The target is acetoacetate decarboxylase from Pseudonocardiaceae. The site lies across strands, loops and a short stretch of helix, and mixes acidic side chains with proline-rich nonpolar patches. The binder is a 125-residue nanobody, and both chains are numbered sequentially rather than by an antibody scheme.

Target sequence: MSSPQPPRPLPATPDTTPEHGMSDHALSEYPPAPWRLTADAYLSLWTVPVADLSRLPAGERPVTVGGTAFVATAWFDYLPSGQMSYHELLSAVVVRSGLTPTATITEIWVDSPASKAGGRNLWAIPKELADLEFAHGRGFNATAVAAGAGAPAGEGVAGGEGVAGGDWIATAAFSPRPALPARVPASFAIRQESAGGPLTSAVRSSAKPGAATAAWNINPHGPLGYLAGRTPMFSAHLSGARIRFGG

Starting nanobody: EVQLVESGGGLVQPGGSLTLSCAASGFSFIFFNMAWYRQAPGKKRELVAGITDGGSTKYMDSVKGRFTISRDNAKNSVYLQMNSLRAEDTAVYYCATAKGNNPEKRFRVSRVALWGQGTLVTVSS

In silico complex, binder last:
């Protein structure tokens, strides 16, 4: 008879457990791969000294020029014409990978539990929940605030961390120029660390691109803090993007 | 082709009941938060009731206990059962999709991604 093993306690996350999202309905269903999404997107490209980068998974090597790496940050407004509709902020480092343009997502927030569960389970993309607010007018404005402990506000607020609401992550204002009238295709890969080794996921897309200017305000103590005080190399927007992820 | 089509509005006496229906097409309904909003003449559009993709519900205070929101994912439909109707419930009622995971904000008008065309409910003697 084997000796009893004490049950391993669940992680201290109040709403979810990692693999399954163990919140009250965190077992959110999500579409099977591939995902077919539509979006308006606003993005910036940054140059960052390699020593200042957010942590990359072991074995990933950034593309560099003169000791600097390239980071993309992007806001996605996923539209009802796709399979899911939600808001997203991500940061990704351009990484070395043969001939295929490839990036590793280092930070990503969404405001959909289904998107978090699916992105993590299907593609090892490290999605976290956040409160994301987008405003459209002559330009585009966005705000991201980390989910606090026990967010969304469920019964039984988690201990100490739930007392202090989530901290702000970033805000941005984009002034887009008119998009090109023609769709431009793009294909690239996302490579993420997973338990079974590196996982590479194909992304095929098309969109109407346009130039933009962007002003970012980044919490220097937050997860994008390594970008605080920097100015992006350039910024753009993608109108009516059609995205096939993971297949 | 993405559409929300409301039905079931009409004239009803105070104390009566109506059921509003909203049929969705052109998108994967089961992954969307759904809600009913209303707008009376001269008033701002306001949330009546919301239901998340997981089935959690929210109601404005004045309709709690009288209105019930439900969804039928097999029929791509959301419903609003309205009982004990009052004259102040007179409005155009809109079905909508909404985004976000923050329970305080997810059904704000600013979070709506898609509106239906509306159905008129009139409560009068």
């Amino acid at each position: 008879m084997s000796s009893p093993q004490p049950p391993r306690p669940l992680p201290a996350t109040p709403d979810t457990t990692p693999e399954h999202g163990m919140s009250d309905h965190a077992l959110s269903e999500y579409p099977p791969a591939p995902w077919r999404l539509t979006a308006d997107a606003y993005l910036s490209l940054w140059t960052v000294p390699v020593a200042d980068l957010s942590r990359l998974p072991a074995g990933e090597r950034p593309v560099t020029v003169g000791g600097t790496a390239f980071v993309a940050t992007a806001w996605f407004d996923y539209l009802p014409s796709g399979q899911m509709s939600y808001h997203e902020l991500l940061s990704a480092v351009v990484v070395r990978s043969g001939l295929t343009p490839t990036a590793t997502i280092t930070e990503i927030w969404v405001d959909s539990p289904a998107s978090k569960a699916g992105g993590r389970n299907l593609w090892a993309i490290p999605k976290e929940l956040a409160d994301l607010e987008f405003a459209h007018g002559r330009g585009f404005n966005a705000t991201a605030v980390a989910a606090g402990a026990g967010a969304p506000a469920g019964e039984g607020v988690a201990g100490g961390e739930g007392v202090a609401g989530g901290d702000w992550i970033a805000t941005a204002a984009f002034s887009p120029r008119p998009a090109l009238p023609a769709r431009v295709p793009a294909s690239f890969a996302i490579r993420q660390e997973s338990a079974g080794g590196p996982l590479t996921s194909a992304v095929r897309s098309s969109a109407k691109p346009g130039a933009a200017t962007a002003a970012w305000n980044i919490n220097p103590h937050g997860p994008l803090g390594y970008l605080a005080g920097r100015t992006p190399m350039f910024s753009a927007h993608l109108s009516g993007a059609r995205i096939r992820f993971g297949g | 082709e993405v559409q929300l089509v409301e039905s079931g509005g009409g004239l009803v006496q105070p104390g009566g009941s109506l059921t509003l229906s909203c049929a969705a097409s052109g998108f994967s309904f089961i992954f969307f938060n759904m809600a009913w909003y209303r707008q009376a003449p001269g008033k701002k559009r306001e949330l009546v009731a919301g239901i998340t993709d997981g089935g959690s519900t929210k109601y404005m205070d004045s309709v709690k206990g009288r209105f019930t929101i439900s969804r039928d994912n097999a029929k791509n439909s959301v419903y609003l059962q309205m009982n004990s109707l009052r004259a102040e419930d007179t409005a155009v009622y809109y079905c909508a999709t909404a985004k976000g995971n923050n329970p305080e904000k997810r059904f704000r008008v600013s979070r709506v991604a898609l509106w239906g065309q509306g159905t008129l409910v009139t409560v009068s003697s």

In the starting design, Phe31 of binder loop CDR1 rests against target Glu29, Tyr30 and Pro31, and its neighbour Phe32 against target Pro80, Met84 and Ser85. CDR3 supplies the charge pairs: Lys99 with target Asp77, Lys105 with target Asp131, and Arg111 with target Asp111, Asp131 and Glu133. All structures, and every verdict on how a substitution affects binding, are computed rather than measured.

Step 1 introduces P103L in CDR3 and gives a poorer predicted binder. Binder Pro103 has no persistent target contact, yet the leucine variant cannot be placed reliably on the target. Contacts do not explain this; the proline ring, which restricts the backbone, may help shape the loop.

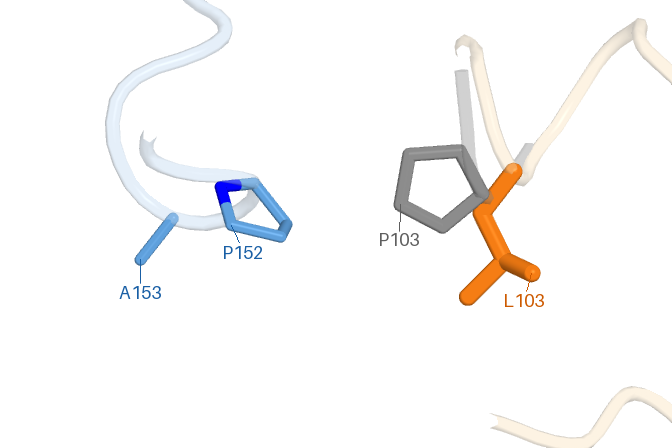
P103L with target Pro152 and Ala153, showing the old side chain in gray, the new one in orange and target residues in blue. The close-ups each come from a single predicted structure, whose polar contacts are dashed; some don't hold up in repeat predictions, and the text doesn't count them.

Step 2, S28H/K99Y/P103M/R106T, is also a poorer predicted binder than the start, with no dependable pose. Binder Ser28 only grazes target Gln83, and binder Pro103 and Arg106 make no lasting contact. Lys99, besides pairing with target Asp77, hydrogen-bonds to the backbone of target Tyr78 and lies along Ser85, Tyr86 and His87. Removing its charge is a plausible cause, although this step does not isolate it.

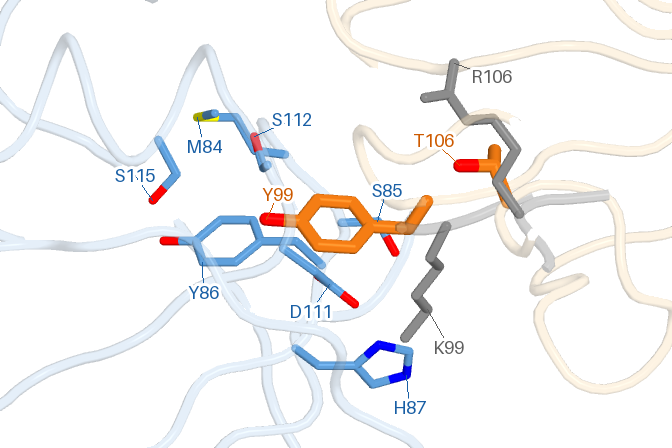
K99Y and R106T, with target Met84, Ser85, Tyr86, His87 and Asp111.

With N101Y/N102S/P103A/R111Y, step 3 produces a poorer predicted binder. In the starting CDR3, Asn101 makes a backbone-to-backbone hydrogen bond with target Asp111, Asn102 bonds to target Asp131, and Arg111 engages the acidic cluster and the backbone of target Leu132. The variant has no clear placement. Loss of the arginine or the proline could account for the result, and the starting design stands.

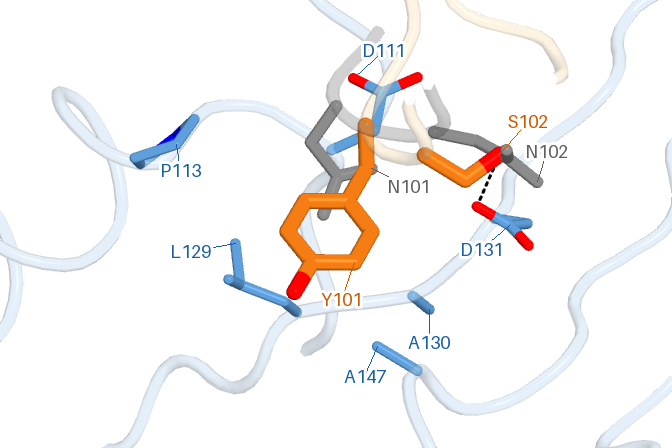
N101Y and N102S, with target Asp111, Pro113, Leu129, Ala130 and Asp131.

Step 4 applies I30L/F31Y/N101Y/R106I, and the result is a better predicted binder. Binder Tyr31 keeps the phenylalanine's packing, reaches target Met84 and adds a hydrogen bond to the backbone of target Tyr30. Binder Tyr101 retains the backbone bond to target Asp111, extends over target Met22, Leu129 and Ala130, and hydrogen-bonds to Asp131. Binder Leu30 brushes target Glu29 as isoleucine did, and position 106 remains without a steady partner. The pose shifts, and binder Arg111 loses its salt bridge to target Asp131.

The tyrosines, each offering a broad ring and a polar hydroxyl, are the likeliest contributors, but neither is introduced alone. All four substitutions pass into the best design so far.

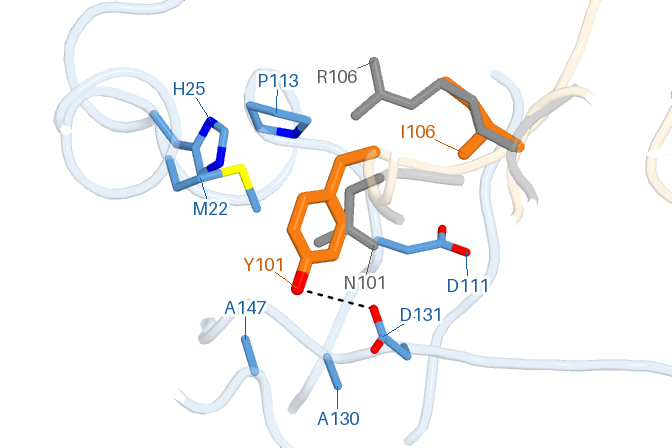
N101Y and R106I, with target Met22, His25, Asp111, Pro113, Ala130 and Asp131.

In step 5, Y31G/F32D/G100R/Y101K makes a far poorer predicted binder, for which no reliable pose emerges. It strips out both new tyrosines along with the Phe32 ring, which covers target Pro80, Gln83, Met84 and Ser85. It also puts a long side chain on binder Gly100, close to target Asp111. Lost aromatic packing and crowding may both contribute.

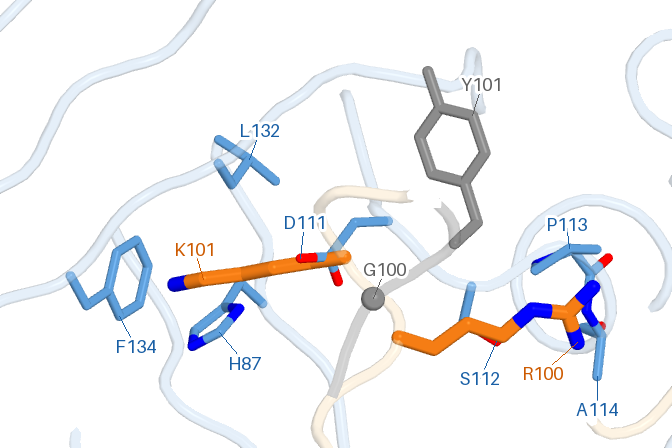
Y101K and G100R, with target His87, Asp111, Pro113 and Leu132.

Step 6, K105L in CDR3, yields a poorer predicted binder. In the best design so far, Lys105 only skims target Asp131; leucine sits against that residue, and the pose moves. Closer contact need not be favorable: a nonpolar group beside a carboxylate probably offers less than even a loosely held positive charge.

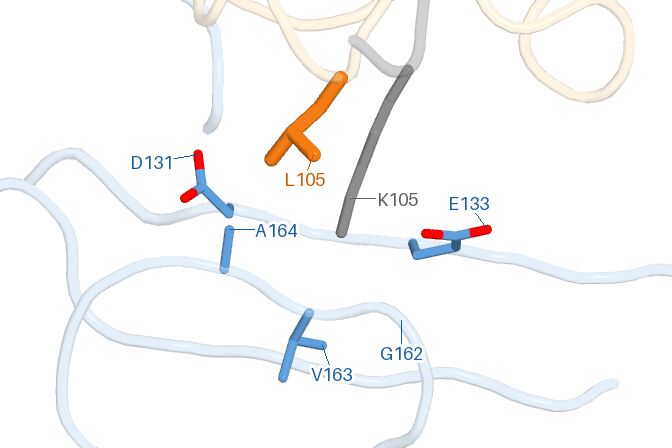
K105L, with target Asp131, Glu133, Gly162, Val163 and Ala164.

Y31H, in step 7, leaves the nanobody a poorer predicted binder. Binder Tyr31 lies against target Glu29, Tyr30, Pro31 and Met84 and bonds to the Tyr30 backbone, whereas the histidine variant's placement is uncertain. The smaller, more polar ring presumably covers this patch less well.

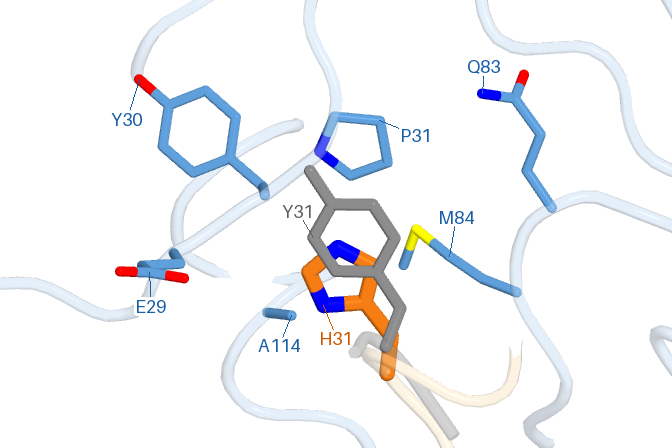
Y31H, with target Glu29, Tyr30, Pro31 and Met84.

Step 8 tests G100Y, which is a far poorer predicted binder and has no well-defined pose. Binder Gly100 makes only marginal contact with target Asp111, but it sits in CDR3 between the closely engaged Lys99 and Tyr101. There may be no room for a ring, or the loop may need backbone angles that glycine adopts most easily.

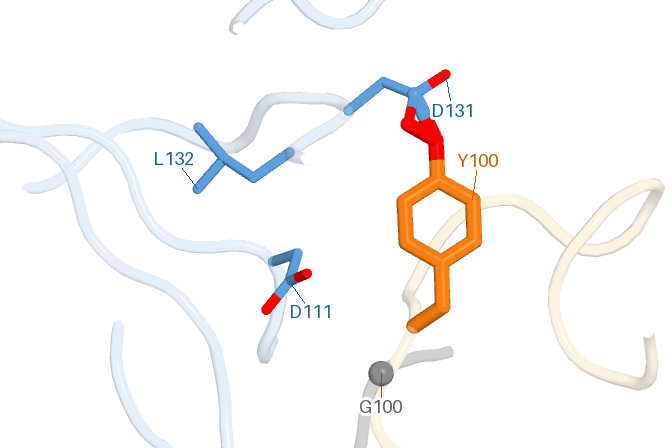
G100Y, with target Asp111, Asp131 and Leu132.

Step 9 makes K99Y alone and gives a far poorer predicted binder. The variant cannot be positioned with confidence. Tyrosine cannot replace the lysine's salt bridge to target Asp77, and its rigid ring probably fits badly where a flexible chain runs along target Ser85, Tyr86 and His87. This substitution could by itself account for step 2.

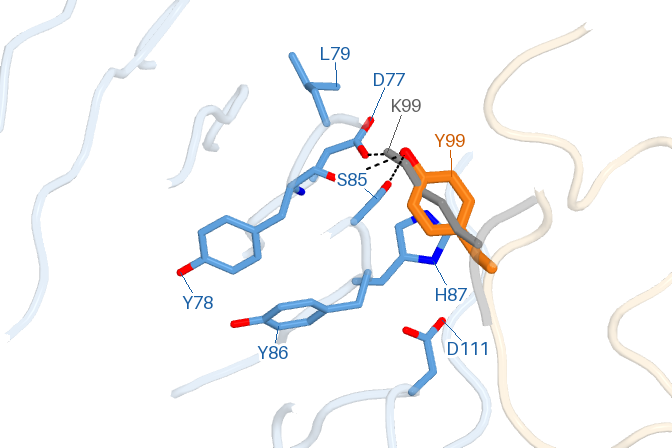
K99Y, with target Asp77, Tyr78, Ser85, Tyr86 and His87.

In step 10, F29I in CDR1 produces a better predicted binder. Neither side chain is in steady contact with the target, so direct contacts do not explain the gain. The pose shifts, perhaps because the smaller residue alters how CDR1 is supported. Ile29 is carried forward.

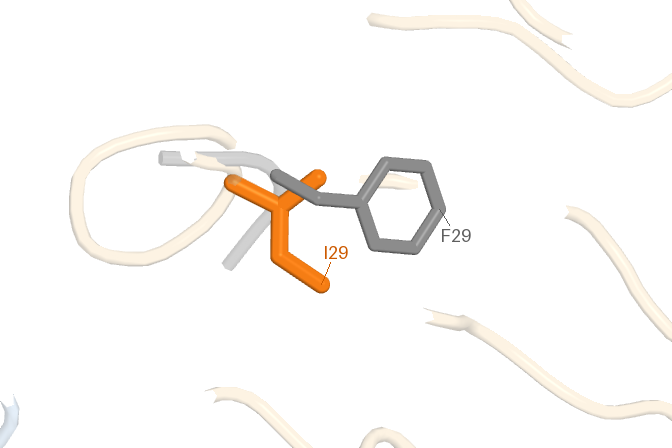
F29I in the binder, with no target residue near enough to be drawn.

Step 11 pairs L30V/G100Y and is a far poorer predicted binder, lacking a trustworthy pose. Binder Leu30 has only a glancing contact with target Leu27, as Gly100 does with target Asp111. Since G100Y alone is similarly costly in step 8, little can be inferred about the valine.

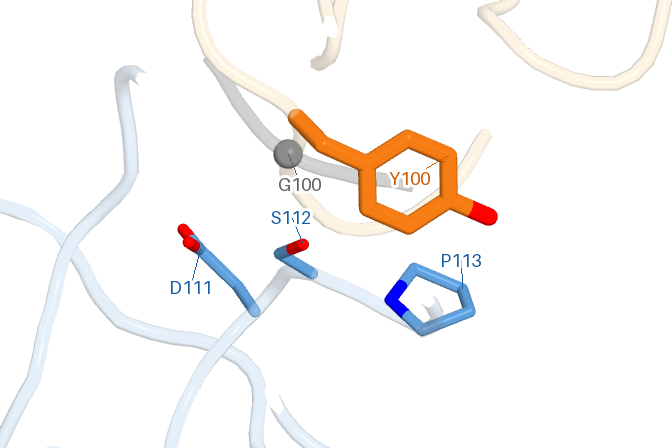
G100Y, with target Asp111, Ser112 and Pro113.

From F32Y/K99Y/R111D/A113S, step 12 obtains a far poorer predicted binder, again without a settled placement. Binder Phe32 and Ala113, which both lean on target Pro80, become more polar. The salt bridge to target Asp77 can no longer form, and an acid replaces the arginine facing target Asp111 and Glu133. Repulsion there is plausible, but K99Y alone may be enough to explain the decline.

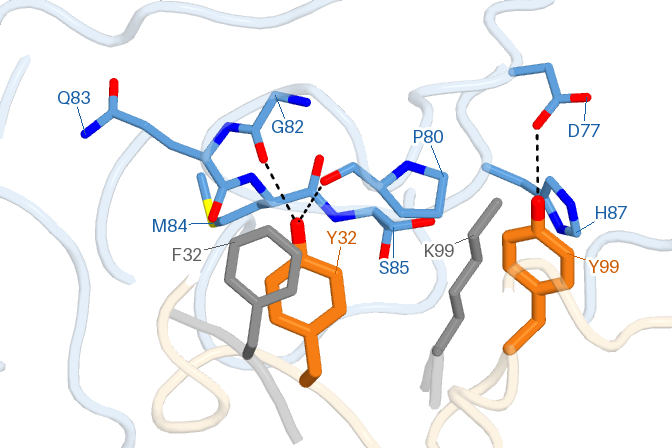
K99Y and F32Y, with target Asp77, Pro80, Gln83, Met84, Ser85 and His87.

Step 13, L30I/Y31F/Y101N/I106R, gives a poorer predicted binder. It reverses step 4 while keeping Ile29. Binder Phe31 still covers its patch but lacks the hydrogen bond to target Tyr30. Binder Asn101 keeps the backbone bond to target Asp111 while giving up contact with target Pro113 and Leu129 and the bond to Asp131. In the shifted pose, binder Asn102 and Arg111 regain their polar links to target Asp131, which apparently do not make up for these losses.

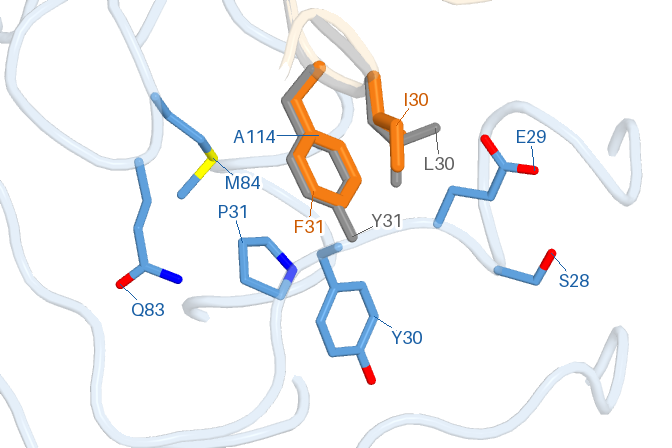
Y31F and L30I, with target Ser28, Glu29, Tyr30, Pro31 and Met84.

With K99R, step 14 yields a better predicted binder. Arginine preserves the salt bridge to target Asp77 and the bond to the Tyr78 backbone, and adds hydrogen bonds to target Ser85 and His87, though it no longer lies against Tyr86. The pose adjusts, bringing binder Tyr101 onto target Ala130. Unlike tyrosine, arginine keeps the positive charge, and its guanidinium group seems to satisfy more of this polar site than the lysine amine can. Arg99 joins the best design so far.

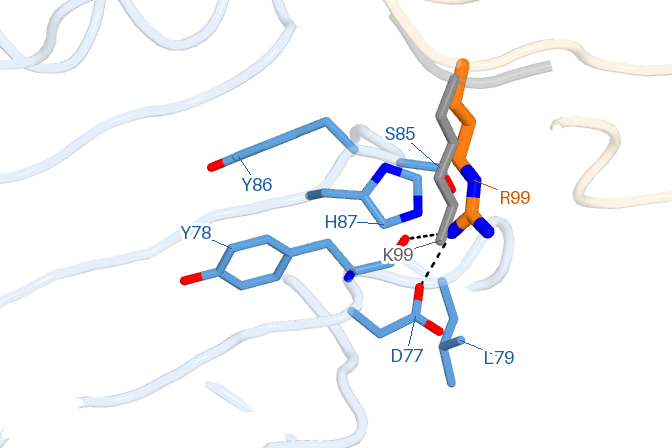
K99R, with target Asp77, Tyr78, Ser85, Tyr86 and His87.

Step 15 combines G55S/I106R, and the variant is a better predicted binder. Neither position 55 in CDR2 nor 106 in CDR3 holds a stable target contact before or after. As the pose moves, hydrogen bonds are actually lost, from binder Tyr31, Tyr101 and Arg111 to target Tyr30, Asp131 and His87, respectively. The contacts leave the gain unexplained. Restoring a positive charge near an acidic site might help, but the substitutions are not separated, and both are kept.

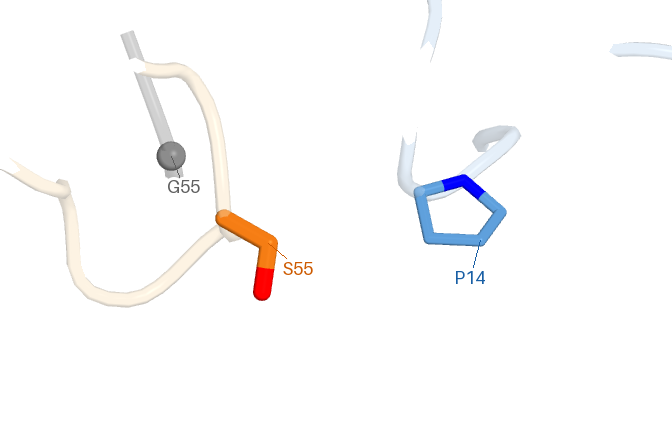
G55S, with target Pro14.

In step 16, S56R/R99Y/P103L/R111K is a far poorer predicted binder whose pose is unresolved. Binder Ser56 and Pro103 have no regular target partners, but Arg99 holds the network around target Asp77, and Arg111 links target Asp111, Glu133 and the Leu132 backbone. Tyrosine at 99 and leucine at 103 are each unfavorable alone in earlier steps, so this result does not show whether lysine could serve at 111.

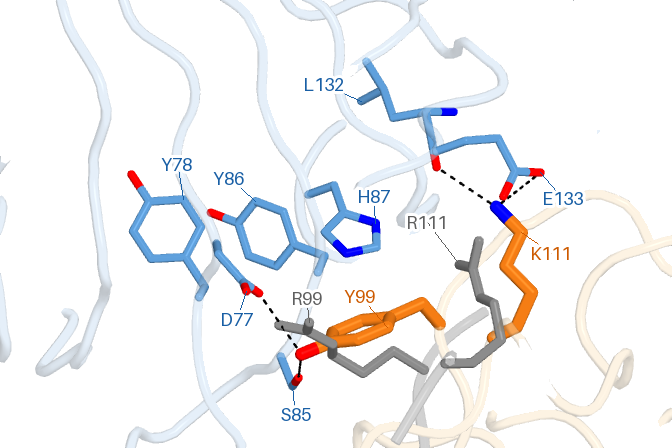
R99Y and R111K, with target Asp77, Tyr78, Ser85, His87, Leu132 and Glu133.

Step 17 introduces Y31V/S55M/K105N/R111Y and gives a far poorer predicted binder with no credible placement. It removes the ring covering target Pro31 and Met84, the lysine now paired with target Asp131, and the arginine paired with target Asp111 and Glu133. Binder Ser55 has no steady contact to lose. Reduced packing and charge pairing are likely causes, though their shares are unknown.

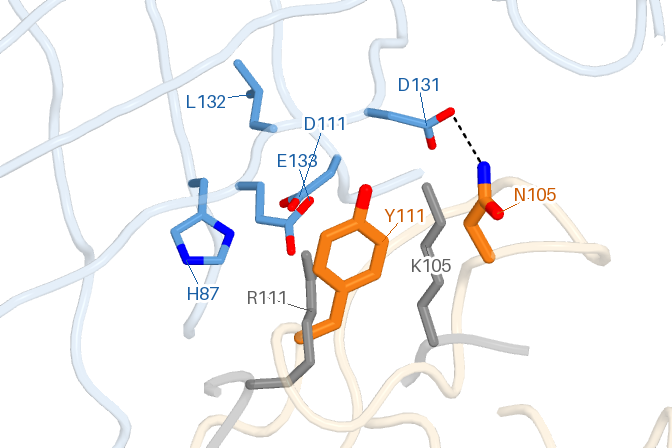
R111Y and K105N, with target His87, Asp111, Asp131, Leu132 and Glu133.

The best design overall is that of step 15, a far better predicted binder than the start, with a confidently modelled interface. It carries F29I/I30L/F31Y/G55S/K99R/N101Y, position 106 having returned to arginine.

Final nanobody: EVQLVESGGGLVQPGGSLTLSCAASGFSILYFNMAWYRQAPGKKRELVAGITDGSSTKYMDSVKGRFTISRDNAKNSVYLQMNSLRAEDTAVYYCATARGYNPEKRFRVSRVALWGQGTLVTVSS

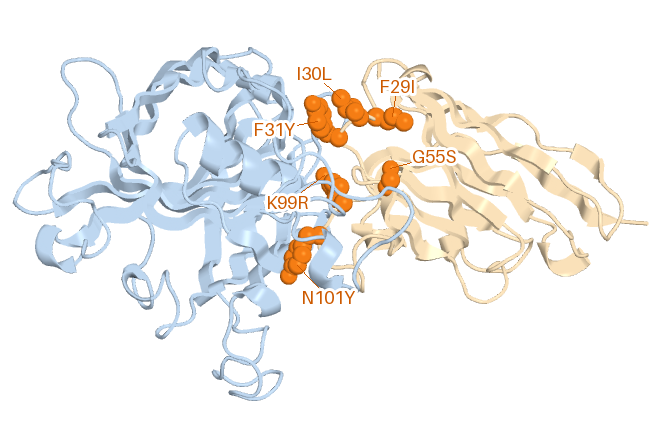
The final complex, with the target in pale blue, the binder in pale orange and side chains that differ from the start as orange spheres.

Against this target, the predictions favor a positively charged CDR3 flanked by aromatic packing. Binder position 99 calls for a long basic side chain to meet target Asp77, with arginine preferred to lysine. Binder Arg111 pairs with target Asp111 and Glu133, although it is never varied alone, while binder Lys105 and Asn102 engage target Asp131. Tyrosines at binder positions 31 and 101 are favored as a pair, covering the patches around target Pro31 and Pro113; their packing persists even when some of their hydrogen bonds do not. Binder Phe32, Ala113 and Leu114 provide nonpolar cover for target Pro80.

Residues with little or no contact also matter, and the predictions favor Ile29, Gly100 and Pro103 in the binder. They argue against tyrosine at 99 or 100, histidine at 31, leucine at 103 or 105, and combinations that strip away the aromatic rings or the positive charges facing the target's acids.